Mutating a nanobody against a Roseobacteraceae histidine kinase

The target is a histidine kinase from Roseobacteraceae, possibly a single domain of it: MTKVLICEDEALVALDLQMILEDAGFDVVGSYPSVSKAMSALALMKPDLAVLDVRLADGEVFPVADQLKEMGVGIIFHSGHLVKGDITNTFPDAECCMKPVAPGTLIGALKRLQTLDPALPG

The starting nanobody, numbered sequentially along its chain, is: QVQLVESGGGLVQPRGSLRLSCAASGFEYKPYLMSWYRQAPGKEREMVSTILILLGFANYSDSVKGRFTISRDNAKNTVYLHMNSLKPEDTAVYYCNAQSRRENPWGQGTQVTVSS

All structures and binding changes here come from a model's prediction of each interface, and none is measured.

What does Y32F/L55V/F57V do to the starting nanobody?

Prediction: The mutant ranks higher and becomes the template, the design that later mutations build on. Without its hydroxyl, the CDR1 ring at 32 packs against target K46 as well as M71. In CDR2, both smaller valines still reach target M39, though position 55 loses target P63. No single mutation can be credited.

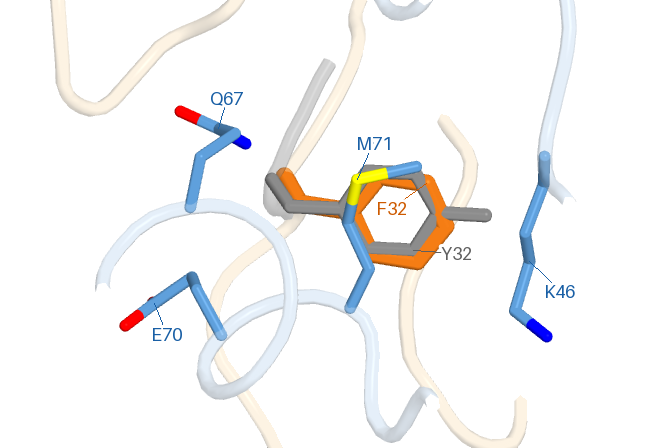
Y32F with target K46, Q67, E70 and M71, showing old side chains in gray, new ones in orange and target residues in blue. Dashes in these pictures mark polar contacts in a single prediction; some don't hold up in repeat predictions, and the text doesn't count them.

How do tryptophans fare in CDR1 and CDR3, with L33W/Q99W?

Prediction: Binding is predicted to be severely impaired, and the model cannot place the nanobody reliably. In the template, L33 rests on target A43 and Q99 grazes target K46. The large indole rings may not fit there.

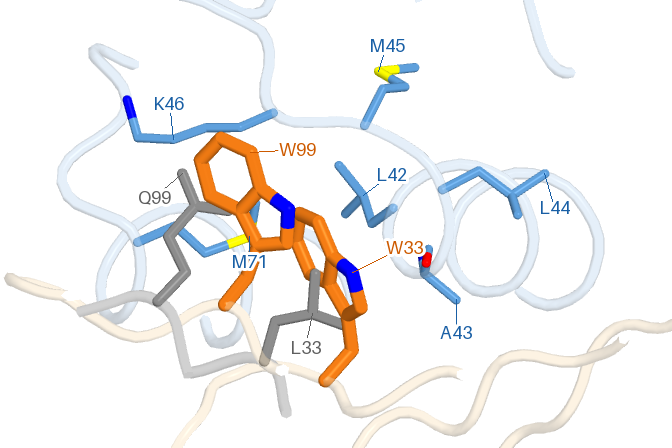
L33W/Q99W with target residues L42 through K46 and M71.

What follows from L52F/R101K?

Prediction: This mutant ranks far lower, with no dependable pose. The template's L52 sits among target M39, L42, A43 and Q67, where a rigid ring may fit less well than leucine. R101K keeps the charge at a position only lightly touching target K69 through G72, but could also contribute.

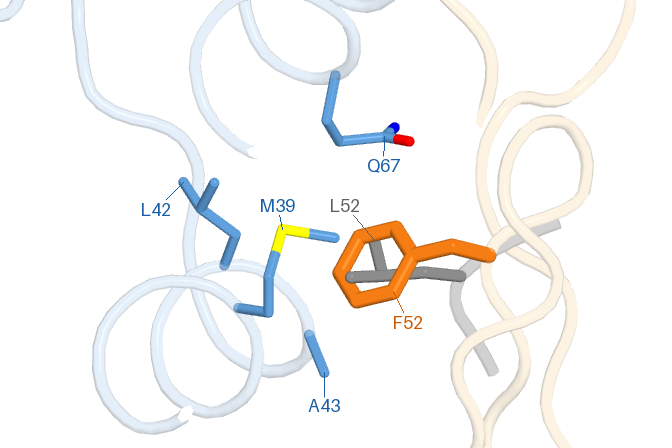
L52F with target M39, L42, A43 and Q67.

What is the effect of K30H/L54W/V57F?

Prediction: The combination is computed to be strongly unfavorable, and its binding geometry is uncertain. It enlarges L54, which lay against target D66 and Q67, and V57, which met target M39. K30 only brushed target E70. The starting design accommodated F57, so crowding by W54 is a plausible but untested cause.

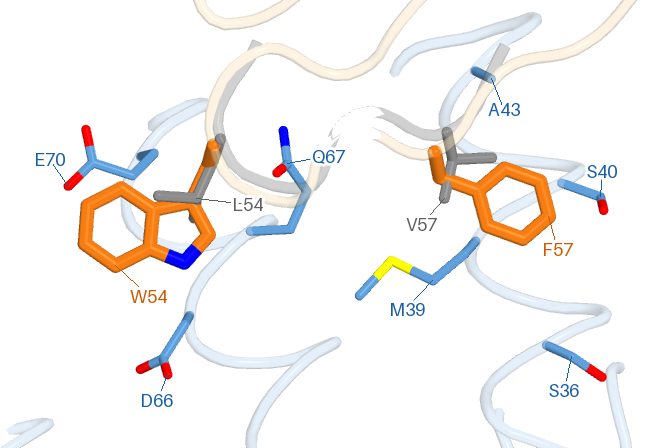
L54W/V57F with target residues including M39, D66, Q67 and E70.

And V57A/N59L/R101L?

Prediction: A much weaker binder is expected, with no trustworthy pose. Alanine shortens the side chain that met target M39. Leucine at 59 cannot make asparagine's side-chain hydrogen bond to the target S40 backbone, and leucine at 101 removes a positive charge near target E70. Any of these could matter.

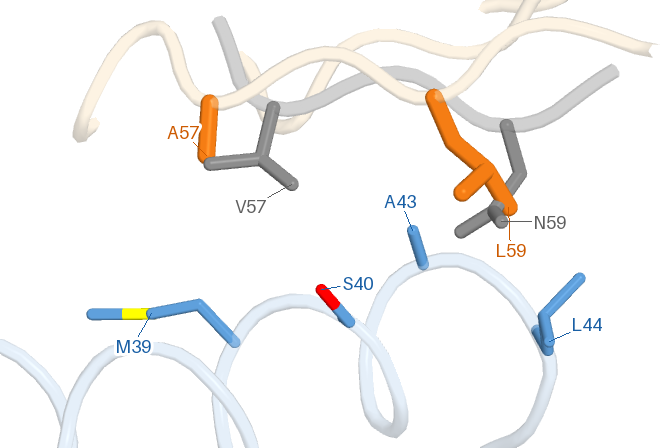
N59L/V57A with target M39, S40, A43 and L44.

How does the template respond to E28T/L54T?

Prediction: Predicted binding is improved, and both mutations are carried forward. Position 54 trades packing on target D66 and Q67 for a hydrogen bond to target E70, a natural partner for a hydroxyl. The nanobody's R101 gains a bond to the E70 backbone, while L52 and V55 loosen from target M39. Position 28 has no lasting contact either way, making T54 the likelier contributor.

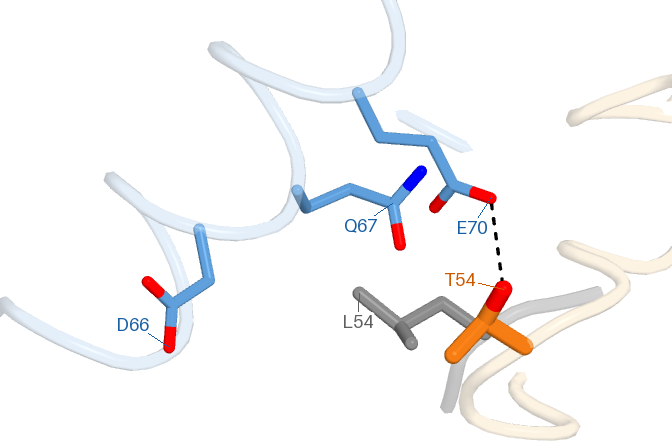
L54T with target D66, Q67 and E70.

What happens with F32W/L33P/R101H?

Prediction: It ranks far below the template and has no convincing placement. Tryptophan enlarges a ring that was seated against target K46, E70 and M71. Proline constrains the backbone at a position touching target A43, and histidine may be too short for arginine's bonds to the target K69 and E70 backbone.

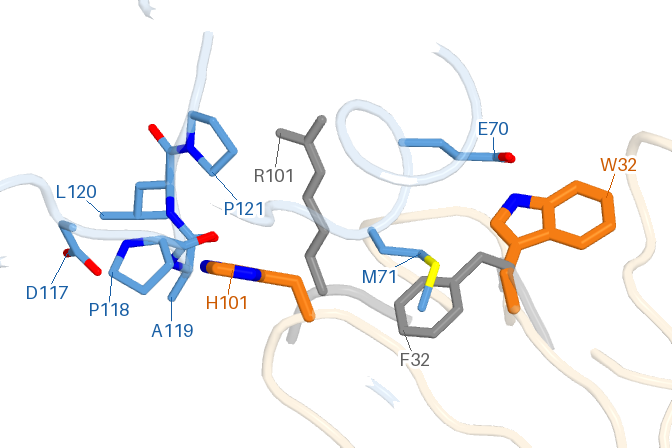
R101H/F32W overlaid on the earlier design's pose, with target E70, M71 and D117 through P121.

What do the glutamates of Y29E/Q99E do?

Prediction: Predicted binding is essentially unchanged, and the template stays. Position 29 loses a faint contact with target A119. E99, like the glutamine before it, only skims target K46, so the opposite charges form no evident salt bridge.

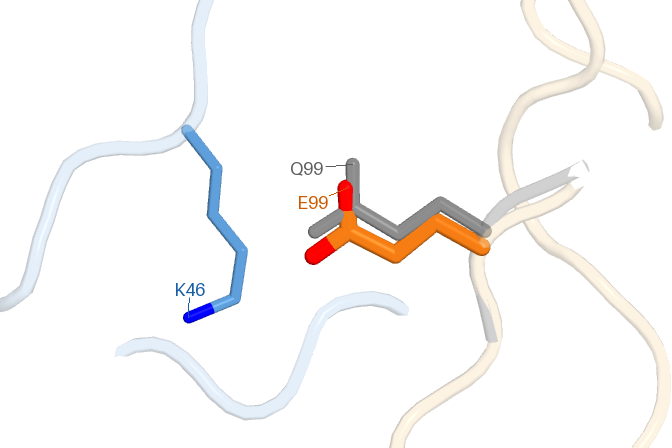
Q99E with target K46.

How does L33R/T54L/R101P compare?

Prediction: The set is computed to be unfavorable and is dropped. R33 adds hydrogen bonds to the backbone of target L42 and M45, and L52 and V55 regain target M39. However, L54 swaps the hydrogen bond to target E70 for packing, and P101 cannot bond to the target K69 and E70 backbone. These losses may outweigh the gains.

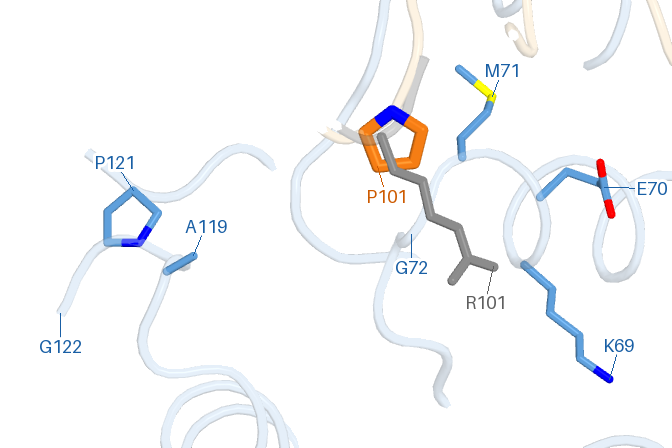
R101P with target residues including K69, E70, M71 and G72.

What comes of F32L/T50V/R101M?

Prediction: Predicted binding is sharply reduced, and no reliable complex emerges. Leucine removes the ring lying against target K46, E70 and M71. Valine resembles threonine in shape but has no hydroxyl for the target A43 backbone, and methionine cannot reproduce arginine's bonds to target K69 and E70.

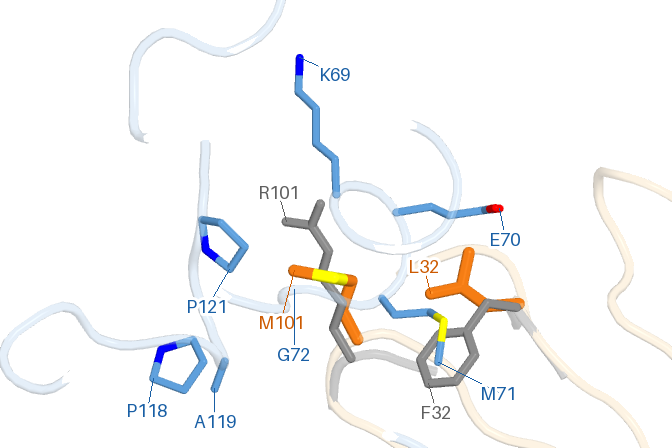
R101M/F32L overlaid on the earlier design's pose, with target residues including K69 through G72.

Where does Y29M/L52F/T54Q land?

Prediction: It ranks much lower. F52 keeps leucine's partners and adds target M39, but the nanobody's T50 and N59 lose their bonds to the backbone of target A43 and S40, and F32 leaves target K46. Q54 lies against target E70 without bonding, and M29 holds no contact. The ring at 52 may shift the binder, despite new contacts at T50, N59 and R101.

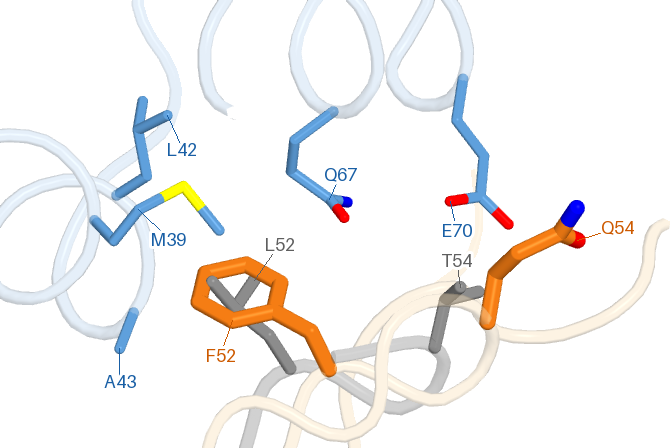
L52F/T54Q with target M39, L42, A43, Q67 and E70.

What about the pair F32L/T50V?

Prediction: It is predicted to impair binding greatly, again leaving the pose unresolved. R101 is intact this time, so the earlier triple mutant did not need R101M to fail. Losing the ring on target M71, the hydroxyl for target A43, or both is enough.

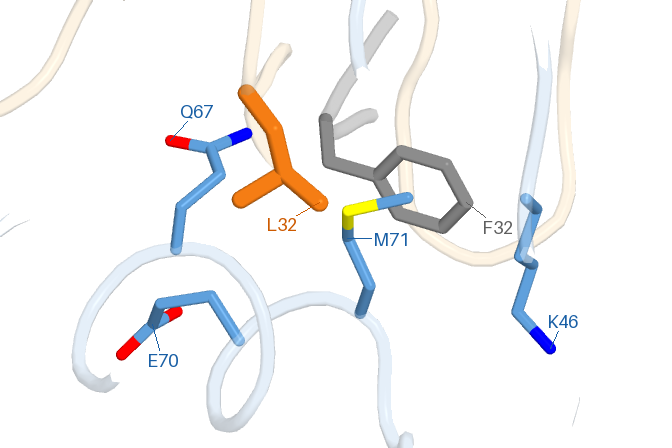
F32L with target K46, Q67, E70 and M71.

What does K30V/N59M bring?

Prediction: The mutant is expected to be a stronger binder and becomes the template. M59 gives up the bond to the target S40 backbone but lies along S40, A43 and L44. Its long, flexible side chain seems to suit this largely nonpolar helix face. V30 has no persistent contact, which points toward M59 as the source of the gain.

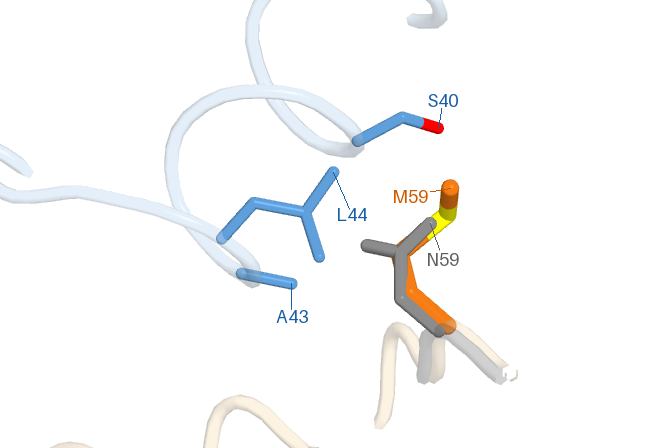
N59M with target S40, A43 and L44.

What is the result of V30K/L33R/Q99E?

Prediction: The change is computed to be favorable, and all three mutations are kept. Where leucine packed only on target A43, R33 also packs on M45 and bonds to the L42 and M45 backbone. Carbonyls at the end of a helix are good acceptors for arginine. The nanobody's T50 also settles against target A43. With the restored K30 making no steady contact and E99 still only grazing target K46, R33 is the likeliest cause, this time accompanied by T54 and R101.

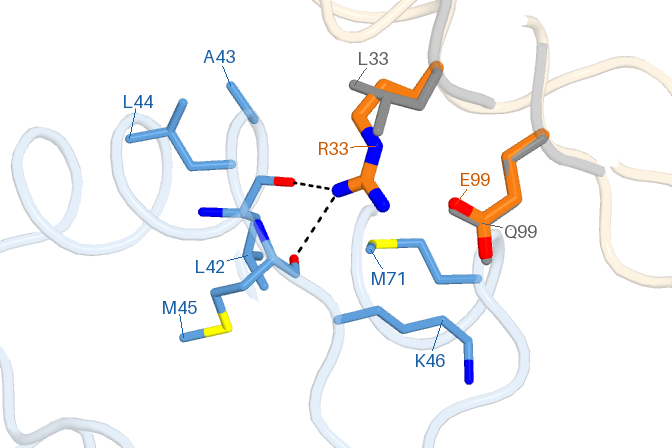
L33R/Q99E with target residues L42 through K46 and M71.

How does P31R/L52M/V55I perform?

Prediction: Predicted binding is greatly reduced. M52 keeps target L42, A43 and Q67 but loses M39, while the nanobody's V57 comes off target M39 and M59 off target S40. I55 gains packing on target M39 and K30 forms a salt bridge with target E70, yet these do not compensate. R31 has no steady contact, though removing proline could reshape CDR1.

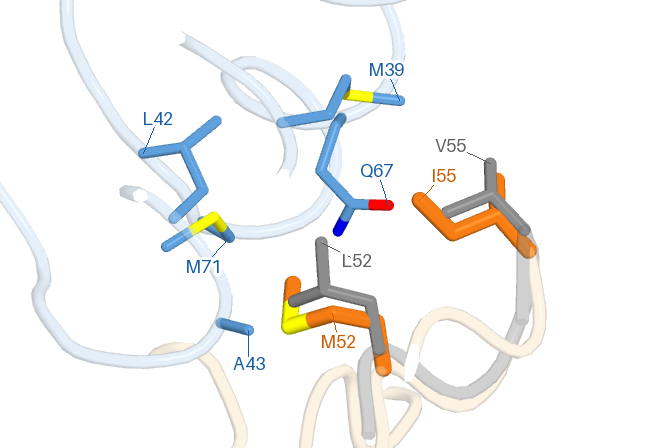
L52M/V55I with target M39, L42, A43, Q67 and M71.

What does F32L/T54Y/V55Y do?

Prediction: A far weaker binder is expected. L32 retains target E70 and M71 but no longer reaches K46. Y54 loses the hydrogen bond to target E70 and only brushes D66. Y55 packs on target M39 and P63 and bonds to D66, apparently too little to offset the other changes.

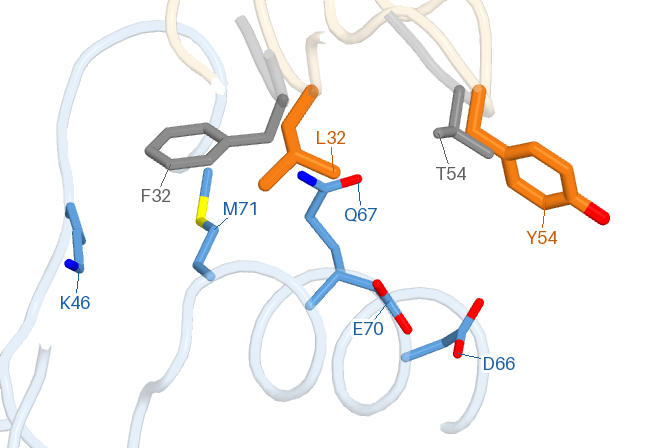
F32L/T54Y with target K46, D66, Q67, E70 and M71.

How does L52F/T54N/R101Y rank?

Prediction: It ranks far lower, with no credible pose. Phenylalanine again replaces the leucine nestled among target M39, L42, A43 and Q67, as in two earlier large losses. Asparagine may not reproduce threonine's bond to target E70, and tyrosine removes the charge beside target K69 through G72. Their separate effects are unknown.

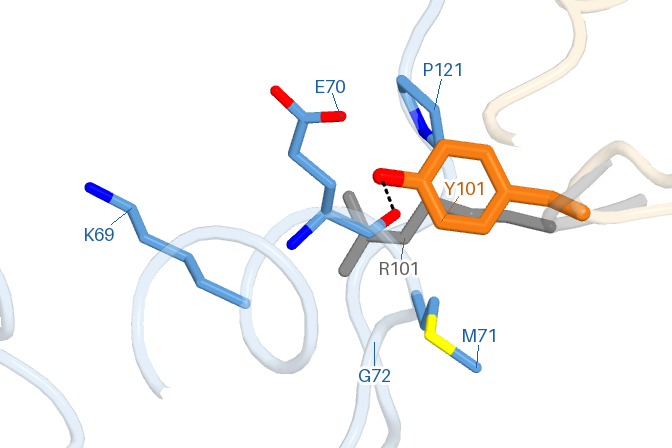
R101Y with target K69, E70, M71, G72 and P121.

What happens with V55T/M59N?

Prediction: The pair is predicted to impair binding and is not kept. T55 packs on target M39. N59 recovers its bond to the target S40 backbone but packs only on L44, while the nanobody's T50 and L52 lose packing on target A43 and M39, respectively. This supports methionine at 59, although V55T may share the blame.

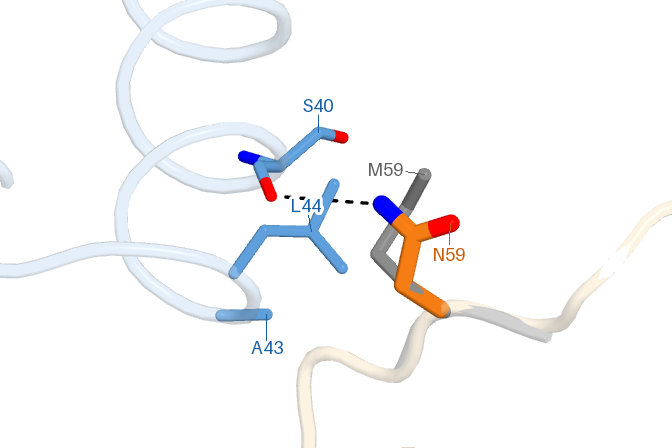
M59N with target S40, A43 and L44.

The best design overall is the template produced by V30K/L33R/Q99E. It differs from the start by E28T/Y32F/L33R/L54T/L55V/F57V/N59M/Q99E, ranks far above it and has a confidently predicted interface.

Its sequence is: QVQLVESGGGLVQPRGSLRLSCAASGFTYKPFRMSWYRQAPGKEREMVSTILITVGVAMYSDSVKGRFTISRDNAKNTVYLHMNSLKPEDTAVYYCNAESRRENPWGQGTQVTVSS

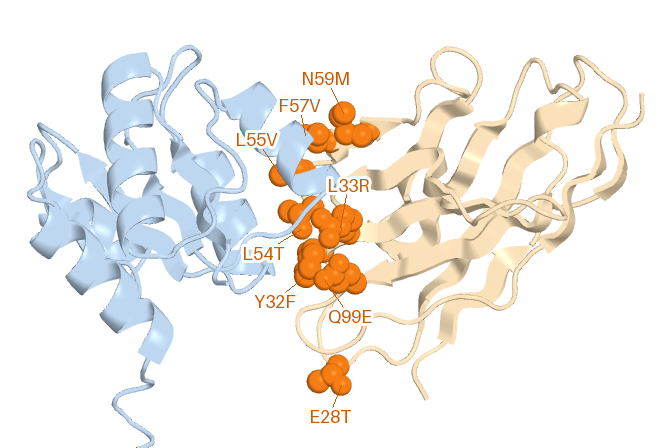
The whole final complex, with the target in pale blue, the nanobody in pale orange and side chains that differ from the start as orange spheres.

For this target, the predictions favor nonpolar packing on the helices bearing M39 to L44 and Q67 to M71, supported by well-placed hydrogen bonds. On the nanobody, that means phenylalanine at 32 against target K46, E70 and M71, and leucine at 52 among target M39, L42, A43 and Q67. Small valines at 55 and 57 suffice near target M39, and a flexible methionine at 59 covers target S40, A43 and L44. The favored hydrogen-bond donors are arginine at 33 for the target L42 and M45 backbone, threonine at 50 for the target A43 backbone, and threonine at 54 for target E70.

The predictions argue against tryptophan at 32, 33 or 54, leucine at 32, phenylalanine or methionine at 52, and losing the hydroxyl at 50. R101 also seems worth keeping, since every mutant replacing it ranks lower, although its light contact in the later templates does not explain why. Each mutation was tried alongside others, so these preferences are inferences, and added contacts alone often fail to improve predicted binding.